The binder covered a largely nonpolar patch on a bacterial TfoX N-terminal domain-containing protein, where strands and loops presented methionines and aromatic side chains, with lysines nearby. None of the binders was made or assayed, so all structures and outcomes here are computational predictions.

Target sequence: MATKKKEKSGWPGYREDVVQLLDELFDGDDGIVRGQMMGHPSWYVLVGGKKKLFVSAWEHGITLKLSEELANEMFEEGRGRPFEPMGPGKAMKGWVYVDKPDLDEIRSEEEMIHAARDYVSGGQG

Starting binder sequence: GPLTEAQFVERDIRKYEKAEPDEGFRIFEEMVKQAEDVELRLGVLYGKYARKVEAGKLTKREALRAMIKELKGLLRELEAEEAAQ

This is the structural model for those sequences.
Amino acid sequence: MATKKKEKSGWPGYREDVVQLLDELFDGDDGIVRGQMMGHPSWYVLVGGKKKLFVSAWEHGITLKLSEELANEMFEEGRGRPFEPMGPGKAMKGWVYVDKPDLDEIRSEEEMIHAARDYVSGGQG
Amino acid sequence: GPLTEAQFVERDIRKYEKAEPDEGFRIFEEMVKQAEDVELRLGVLYGKYARKVEAGKLTKREALRAMIKELKGLLRELEAEEAAQ
């Protein structure tokens, strides 16, 4: 897909190839709802009638919510980095940013995307 | 019991309306750390306005006022969602 036009809304952009990847991954899953988060395509798992965000298409890749243990493993292995939407040095706890130019490197994190879904599902008390 | 998402956001709006700009940004950052279900939305909101201040497009006071306005919008969304439950 060709480069998309930069938006002037003040929100970061997203990649349409990433959106397609995530749409295909969850196609036909009745427990998953696609929506928006601050202008970004995002996927939520339904838990007791409530939507829980676990992955969002963000700038050059995805950001996903994991337990601290799994997030730290991804950081140590160079598979992702802390997500810092508030600015440098202001990491969002448990959020991992996977910003890889090669879509296959994002696709290869399918197990962690499912782990994110499971994590936010189990956090319902 | 624990605060609902709407109650959590509403509690902190009042703090921001009275805060000096630097204090408002610090309090907002702490709110993001304490949040559970809305933390990403709050963090992105913070970052949006922090970048505008850094770029010289807004003063900190202007940014704080805009952030408060957006928080009130979020509060209305959360209240509507909770009422539909």

The starting binder made most of its contacts through helix 3, whose L40 and V44 lay against a target surface that included M37, W58, F83 and W95. Helix 2 reached the target loop carrying M86, K90 and M92.

## Round 1: positions 48, 51 and 85

Changing K to N at position 48, R to S at position 51 and Q to Y at position 85 gave a poorer predicted binder than the start. The shorter N48 lost the contact with target W11, and S51 lost the hydrogen bond to the backbone of target P85. Binder Y85 settled against target G49, apparently without compensating, although the individual effects could not be separated.

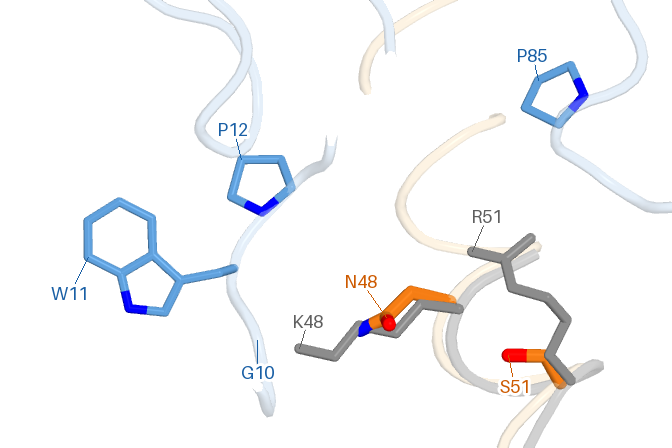
R to S at position 51 and K to N at position 48 near target W11 and P85, with old side chains gray, new ones orange and target residues blue. Dashes in these pictures mark polar contacts in a single prediction; the discussion ignores those that don't recur across predictions.

## Round 2: position 41

With R to Y at position 41, the design scored far below the start. R41 had rested on target M37, whereas the variant could not be placed reliably on the target. A rigid ring may have fitted these surroundings less easily than a flexible arginine.

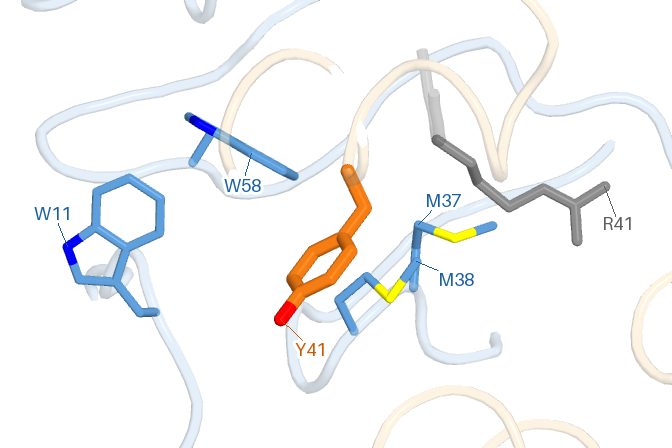
R to Y at position 41, with target W11, M37, M38 and W58.

## Round 3: position 40

The change of L to M at position 40 left the modelled interaction about as strong as before. Methionine kept the contacts with target M37, L53, F83 and W95 but not M92, and binder V44 lost target P85. The site seemed to accept either nonpolar side chain, and the starting design was retained.

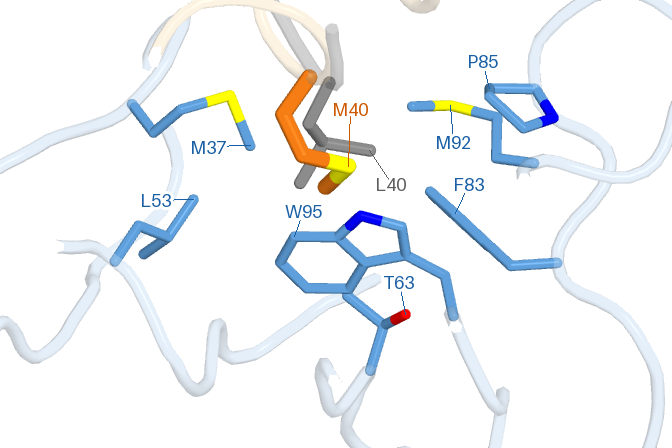
L to M at position 40, among target M37, L53, F83, M92 and W95.

## Round 4: position 39

The modelled interaction got weaker with E to Q at position 39. The neutral amide turned a salt bridge with target K65 into a hydrogen bond and no longer bonded to target W95. Q39 still touched target M92, but binder V32 did not. This suggested a role for negative charge beside the lysine.

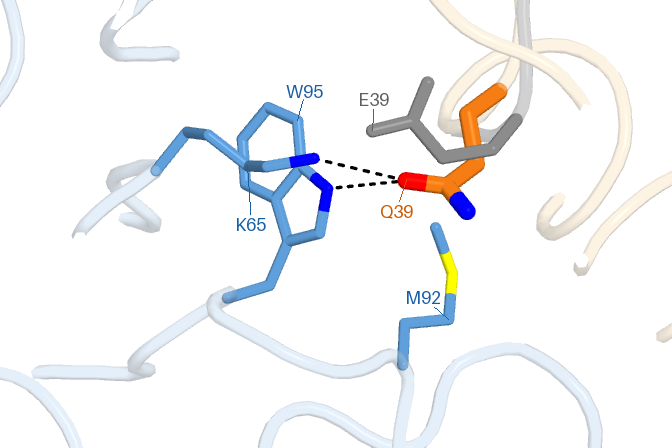
E to Q at position 39, with target K65, M92 and W95.

## Round 5: positions 5, 44 and 48

A variant with E to P at position 5, V to S at position 44 and K to F at position 48 scored level with the start and was not kept. P5 gave up only a glancing contact with target K50. The small, polar S44 retained target M38 and W58 but lost W11, M37 and P85, while F48 lay against W11 as the lysine had. Aromatic packing there may have offset the losses.

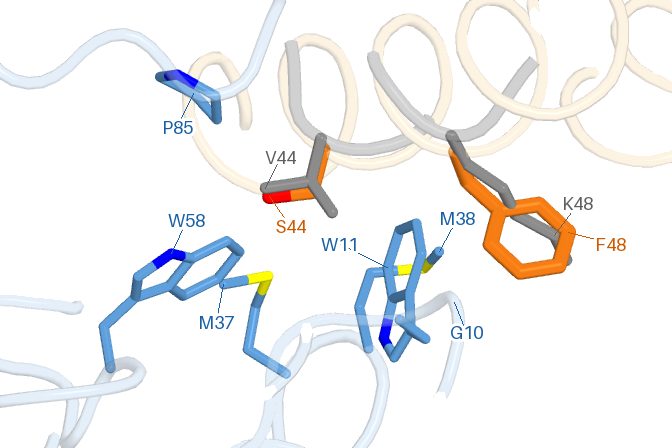
V to S at position 44 and K to F at position 48, with target W11, M37, M38, W58 and P85.

## Round 6: position 39

E to D at position 39 produced a much poorer predicted binder. The glutamate had engaged target K65, M92 and W95, but no dependable bound arrangement emerged with aspartate. The charge was unchanged, so a side chain one carbon shorter may have struggled to reach those partners in this version of the binder.

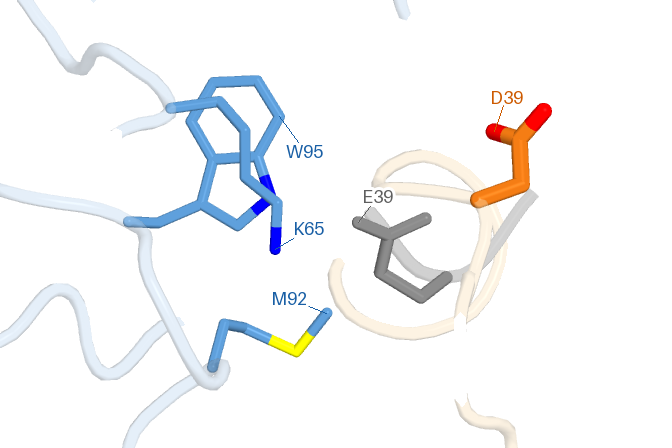
E to D at position 39, beside target K65, M92 and W95.

## Round 7: position 47

After G to A at position 47, in helix 3, the design scored below the start. Glycine had only grazed target P85 and M86, whereas alanine pressed against W11 and P85. Binder Y46 gained a hydrogen bond to target K90, but the links from binder D37 to target K50 and from binder R51 to the target P85 backbone disappeared. The added methyl group probably nudged the helix aside.

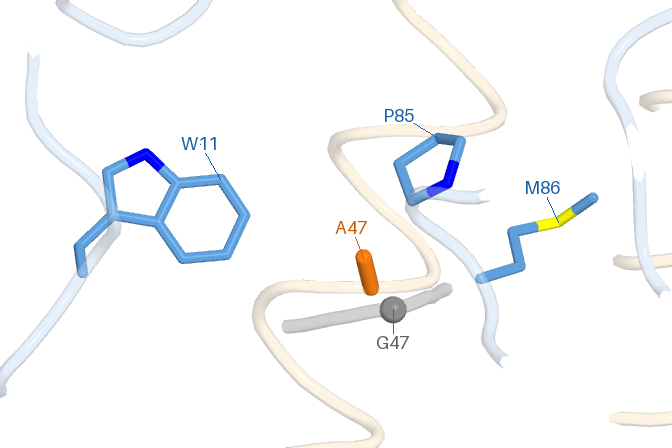
G to A at position 47, with target W11, P85 and M86.

## Round 8: position 43

G to M at position 43 made the modelled interaction much weaker. The glycine had skimmed target P85, M86 and M92, and with methionine the binder's placement became uncertain. Helix 3 probably passed too close to this loop to leave room for a long side chain.

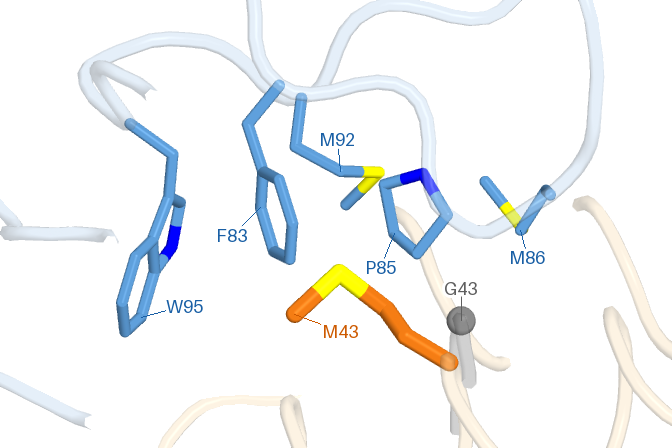
G to M at position 43, with target F83, P85, M86 and M92.

## Round 9: position 38

Changing V to F at position 38 made no real difference to predicted binding, and the change was dropped. Neither side chain at this binder loop position held a lasting contact with the target, so the larger nonpolar surface apparently went unused.

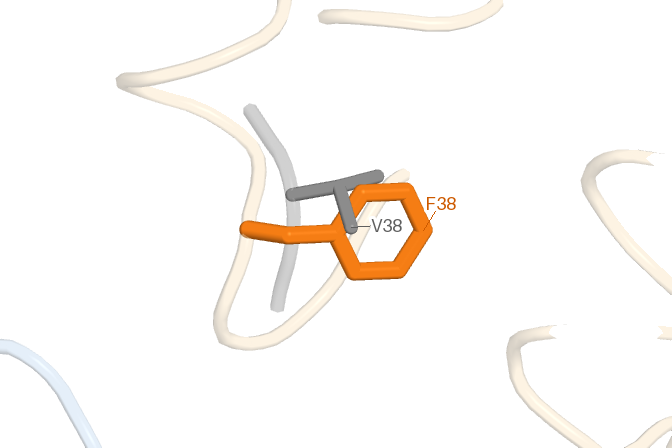
V to F at position 38, with no target residue near enough to be shown.

## Round 10: position 36

The design with E to P at position 36 scored about the same as the start, which remained the best design so far. Neither residue in this binder loop touched the target consistently. The loop appeared to tolerate both the lost charge and proline's restricted backbone.

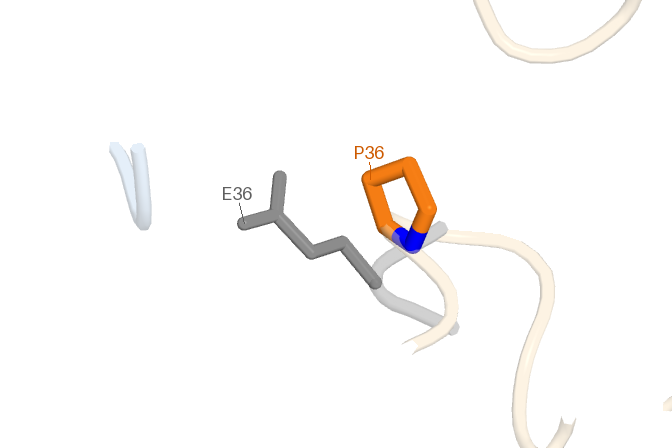
E to P at position 36, with no target residue close enough to appear.

## Round 11: positions 29, 43 and 46

Together, E to D at position 29, G to V at position 43 and Y to E at position 46 gave a far poorer predicted binder. It had no reliable position on the target. Originally, E29 had paired with target K90, and both E29 and Y46 had leaned on target M86. Crowding by V43 would agree with round 8, but the shortened acid or the charge beside M86 could also have mattered.

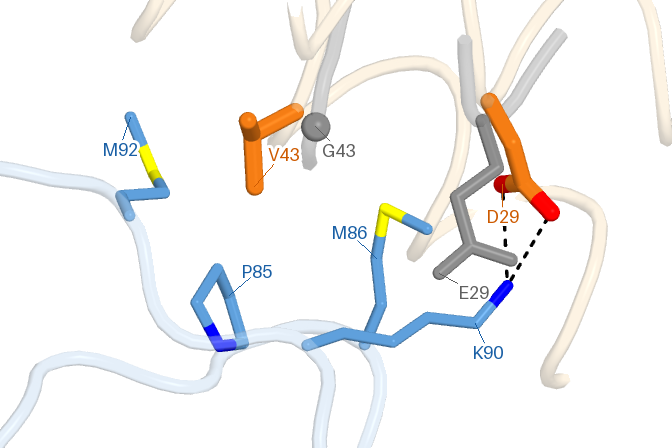
G to V at position 43 and E to D at position 29, with target P85, M86, K90 and M92.

## Round 12: position 46

With Y to I at position 46, the variant scored far below the start. Isoleucine still touched target M86, but binder L40 lost target M92, and binder R41 shifted from target M37 to M38. These modest differences did not account for the size of the drop. Tyrosine's flat ring may have suited the methionine better than a branched side chain did.

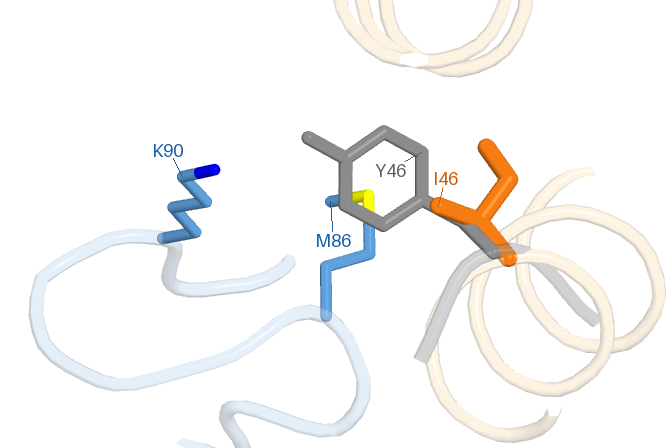
Y to I at position 46, with target M86 and K90.

## Round 13: position 45

The modelled interaction became far weaker on changing L to D at position 45. Leucine had covered target M38, while the aspartate variant yielded no trustworthy complex. Burying a carboxylate against methionine is generally costly, and aspartate also favors helices less than leucine, so either effect could have contributed.

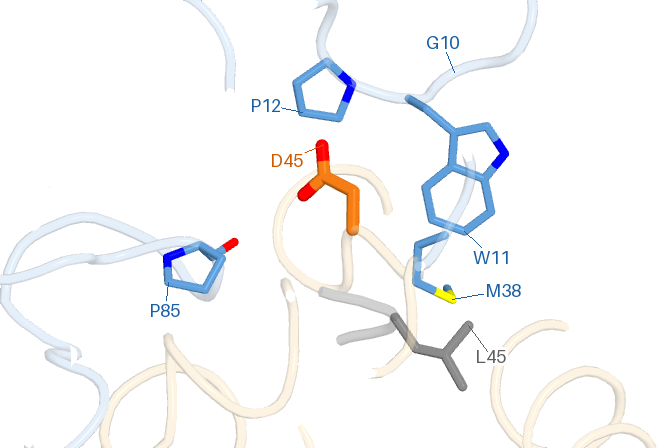
L to D at position 45, laid onto the earlier design's pose, with target W11, M38 and P85.

## Round 14: positions 40, 47 and 51

Combining L to M at position 40, G to A at position 47 and R to F at position 51 gave a poorer predicted binder. M40 and A47 repeated their contacts from rounds 3 and 7. F51 traded the hydrogen bond to target P85 for packing against target S9, G10 and W11. Binder R41 also lost target M37, and binder V44 lost P85. A47 was a plausible cause, having scored below the start alone.

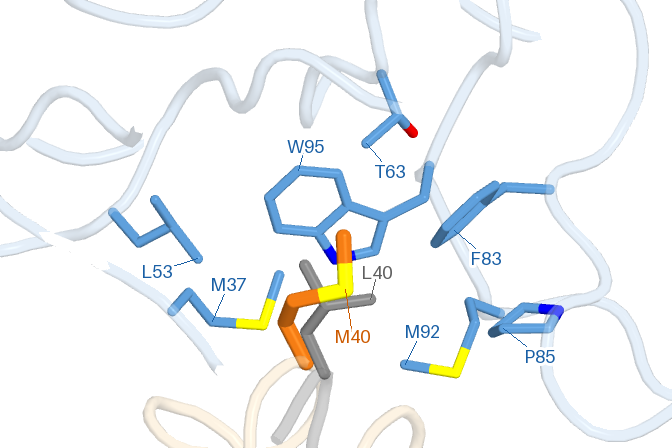
L to M at position 40, with target M37, L53, T63, F83 and W95.

## Round 15: positions 16, 40 and 41

Y to L at position 16, L to M at position 40 and R to Y at position 41 together gave a better predicted binder, which became the best design so far. M40 lost target M92 but now reached W58 and T63, and Y41 spanned target M37 and M38. The backbone of binder E36 gained a hydrogen bond to target K65, while binder V44 lost M37. Position 16, in helix 1, had no stable target contact before or after.

Alone, M40 had been neutral and Y41 strongly unfavorable. The flexible methionine may have allowed a seating that accommodated the ring, or L16 may have acted through the binder's fold. No single change could be credited.

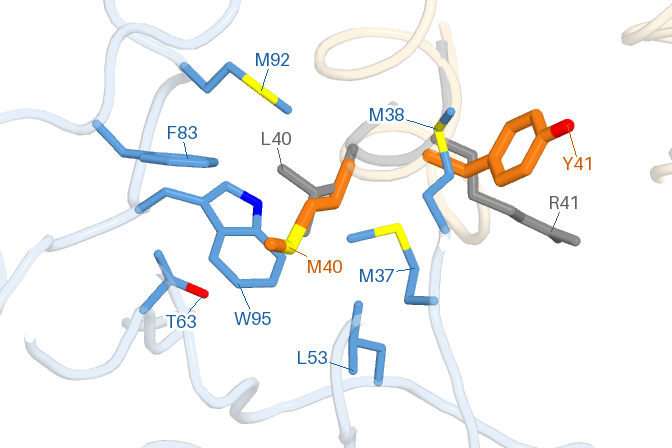
L to M at position 40 and R to Y at position 41, with target M37, M38, L53, T63, F83 and W95.

## Round 16: positions 36, 39 and 51

Adding E to S at position 36, E to Q at position 39 and R to S at position 51 left the design scoring level with the round 15 binder, which was retained. S36 lost the backbone bond to target K65, and S51 lost the bond to target P85. Q39 replaced the K65 salt bridge with a hydrogen bond but, unlike in round 4, stayed bonded to target W95. That may explain why the amide was tolerated here.

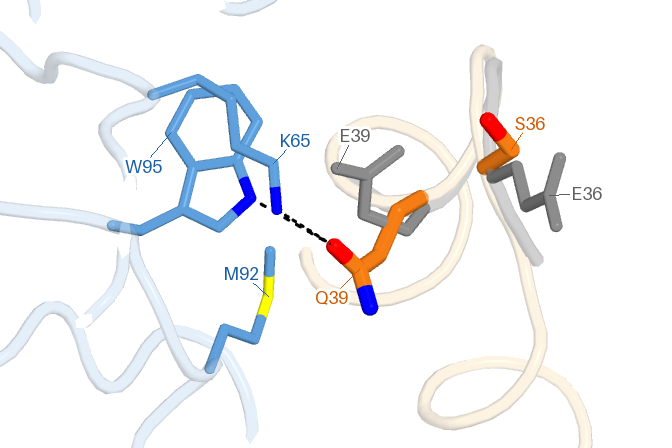
E to Q at position 39 and E to S at position 36, with target K65, M92 and W95.

## Round 17: position 39

Made on the round 15 binder, E to D at position 39 strengthened the modelled interaction and was kept. Aspartate preserved the salt bridge to target K65, the M92 contact and the hydrogen bond to W95, and it now also lay against W95. Binder D37 gained packing with target K52, and binder E81 bonded to the backbone of target K51. Since the same change had fared very poorly in round 6, the round 15 changes had presumably repositioned the helix to suit a shorter acid.

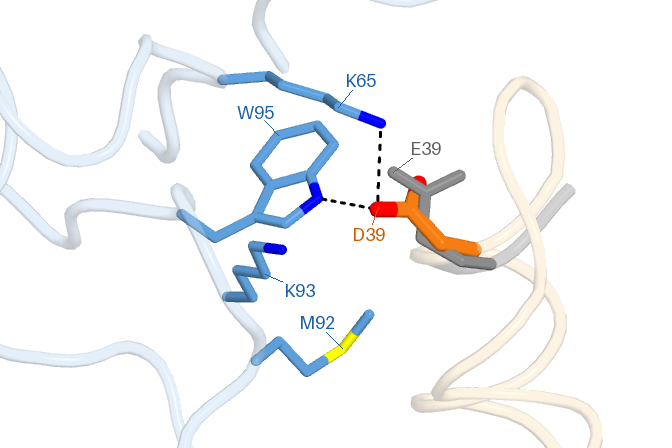
E to D at position 39, with target K65, M92, K93 and W95.

## What the predictions favored

The best design overall came from round 17 and was a far better predicted binder than the start, with a confidently modelled interface. It carried Y to L at position 16, E to D at position 39, L to M at position 40 and R to Y at position 41.

Final binder sequence: GPLTEAQFVERDIRKLEKAEPDEGFRIFEEMVKQAEDVDMYLGVLYGKYARKVEAGKLTKREALRAMIKELKGLLRELEAEEAAQ

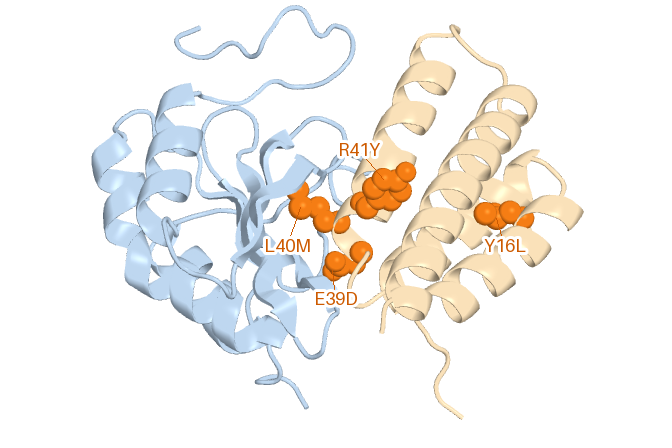
The whole final complex, with the target pale blue, the binder pale orange and side chains that differ from the start as orange spheres.

The predictions favored a closely seated helix 3 with a nonpolar face. Binder M40 filled the site lined by target M37, L53, W58, F83 and W95. Binder Y41 and L45 covered target M38, V44 lay between target W11 and P85, and Y46 rested on target M86. Glycine was preferred at binder positions 43 and 47, where room appeared scarce.

Around this core, the models placed binder acids against target lysines: E29 with K90, D37 with K52 and D39 with K65. Binder K48 touched target W11 and R51 bonded to the target P85 backbone, although both could be replaced in some combinations.

The predictions argued against bulk at positions 43 and 47, aspartate at 45 and isoleucine at 46, and showed no gain from the single loop changes at 36 and 38. They favored Y41 and D39 only in designs that also carried L16 and M40, and each scored far below the start when introduced alone.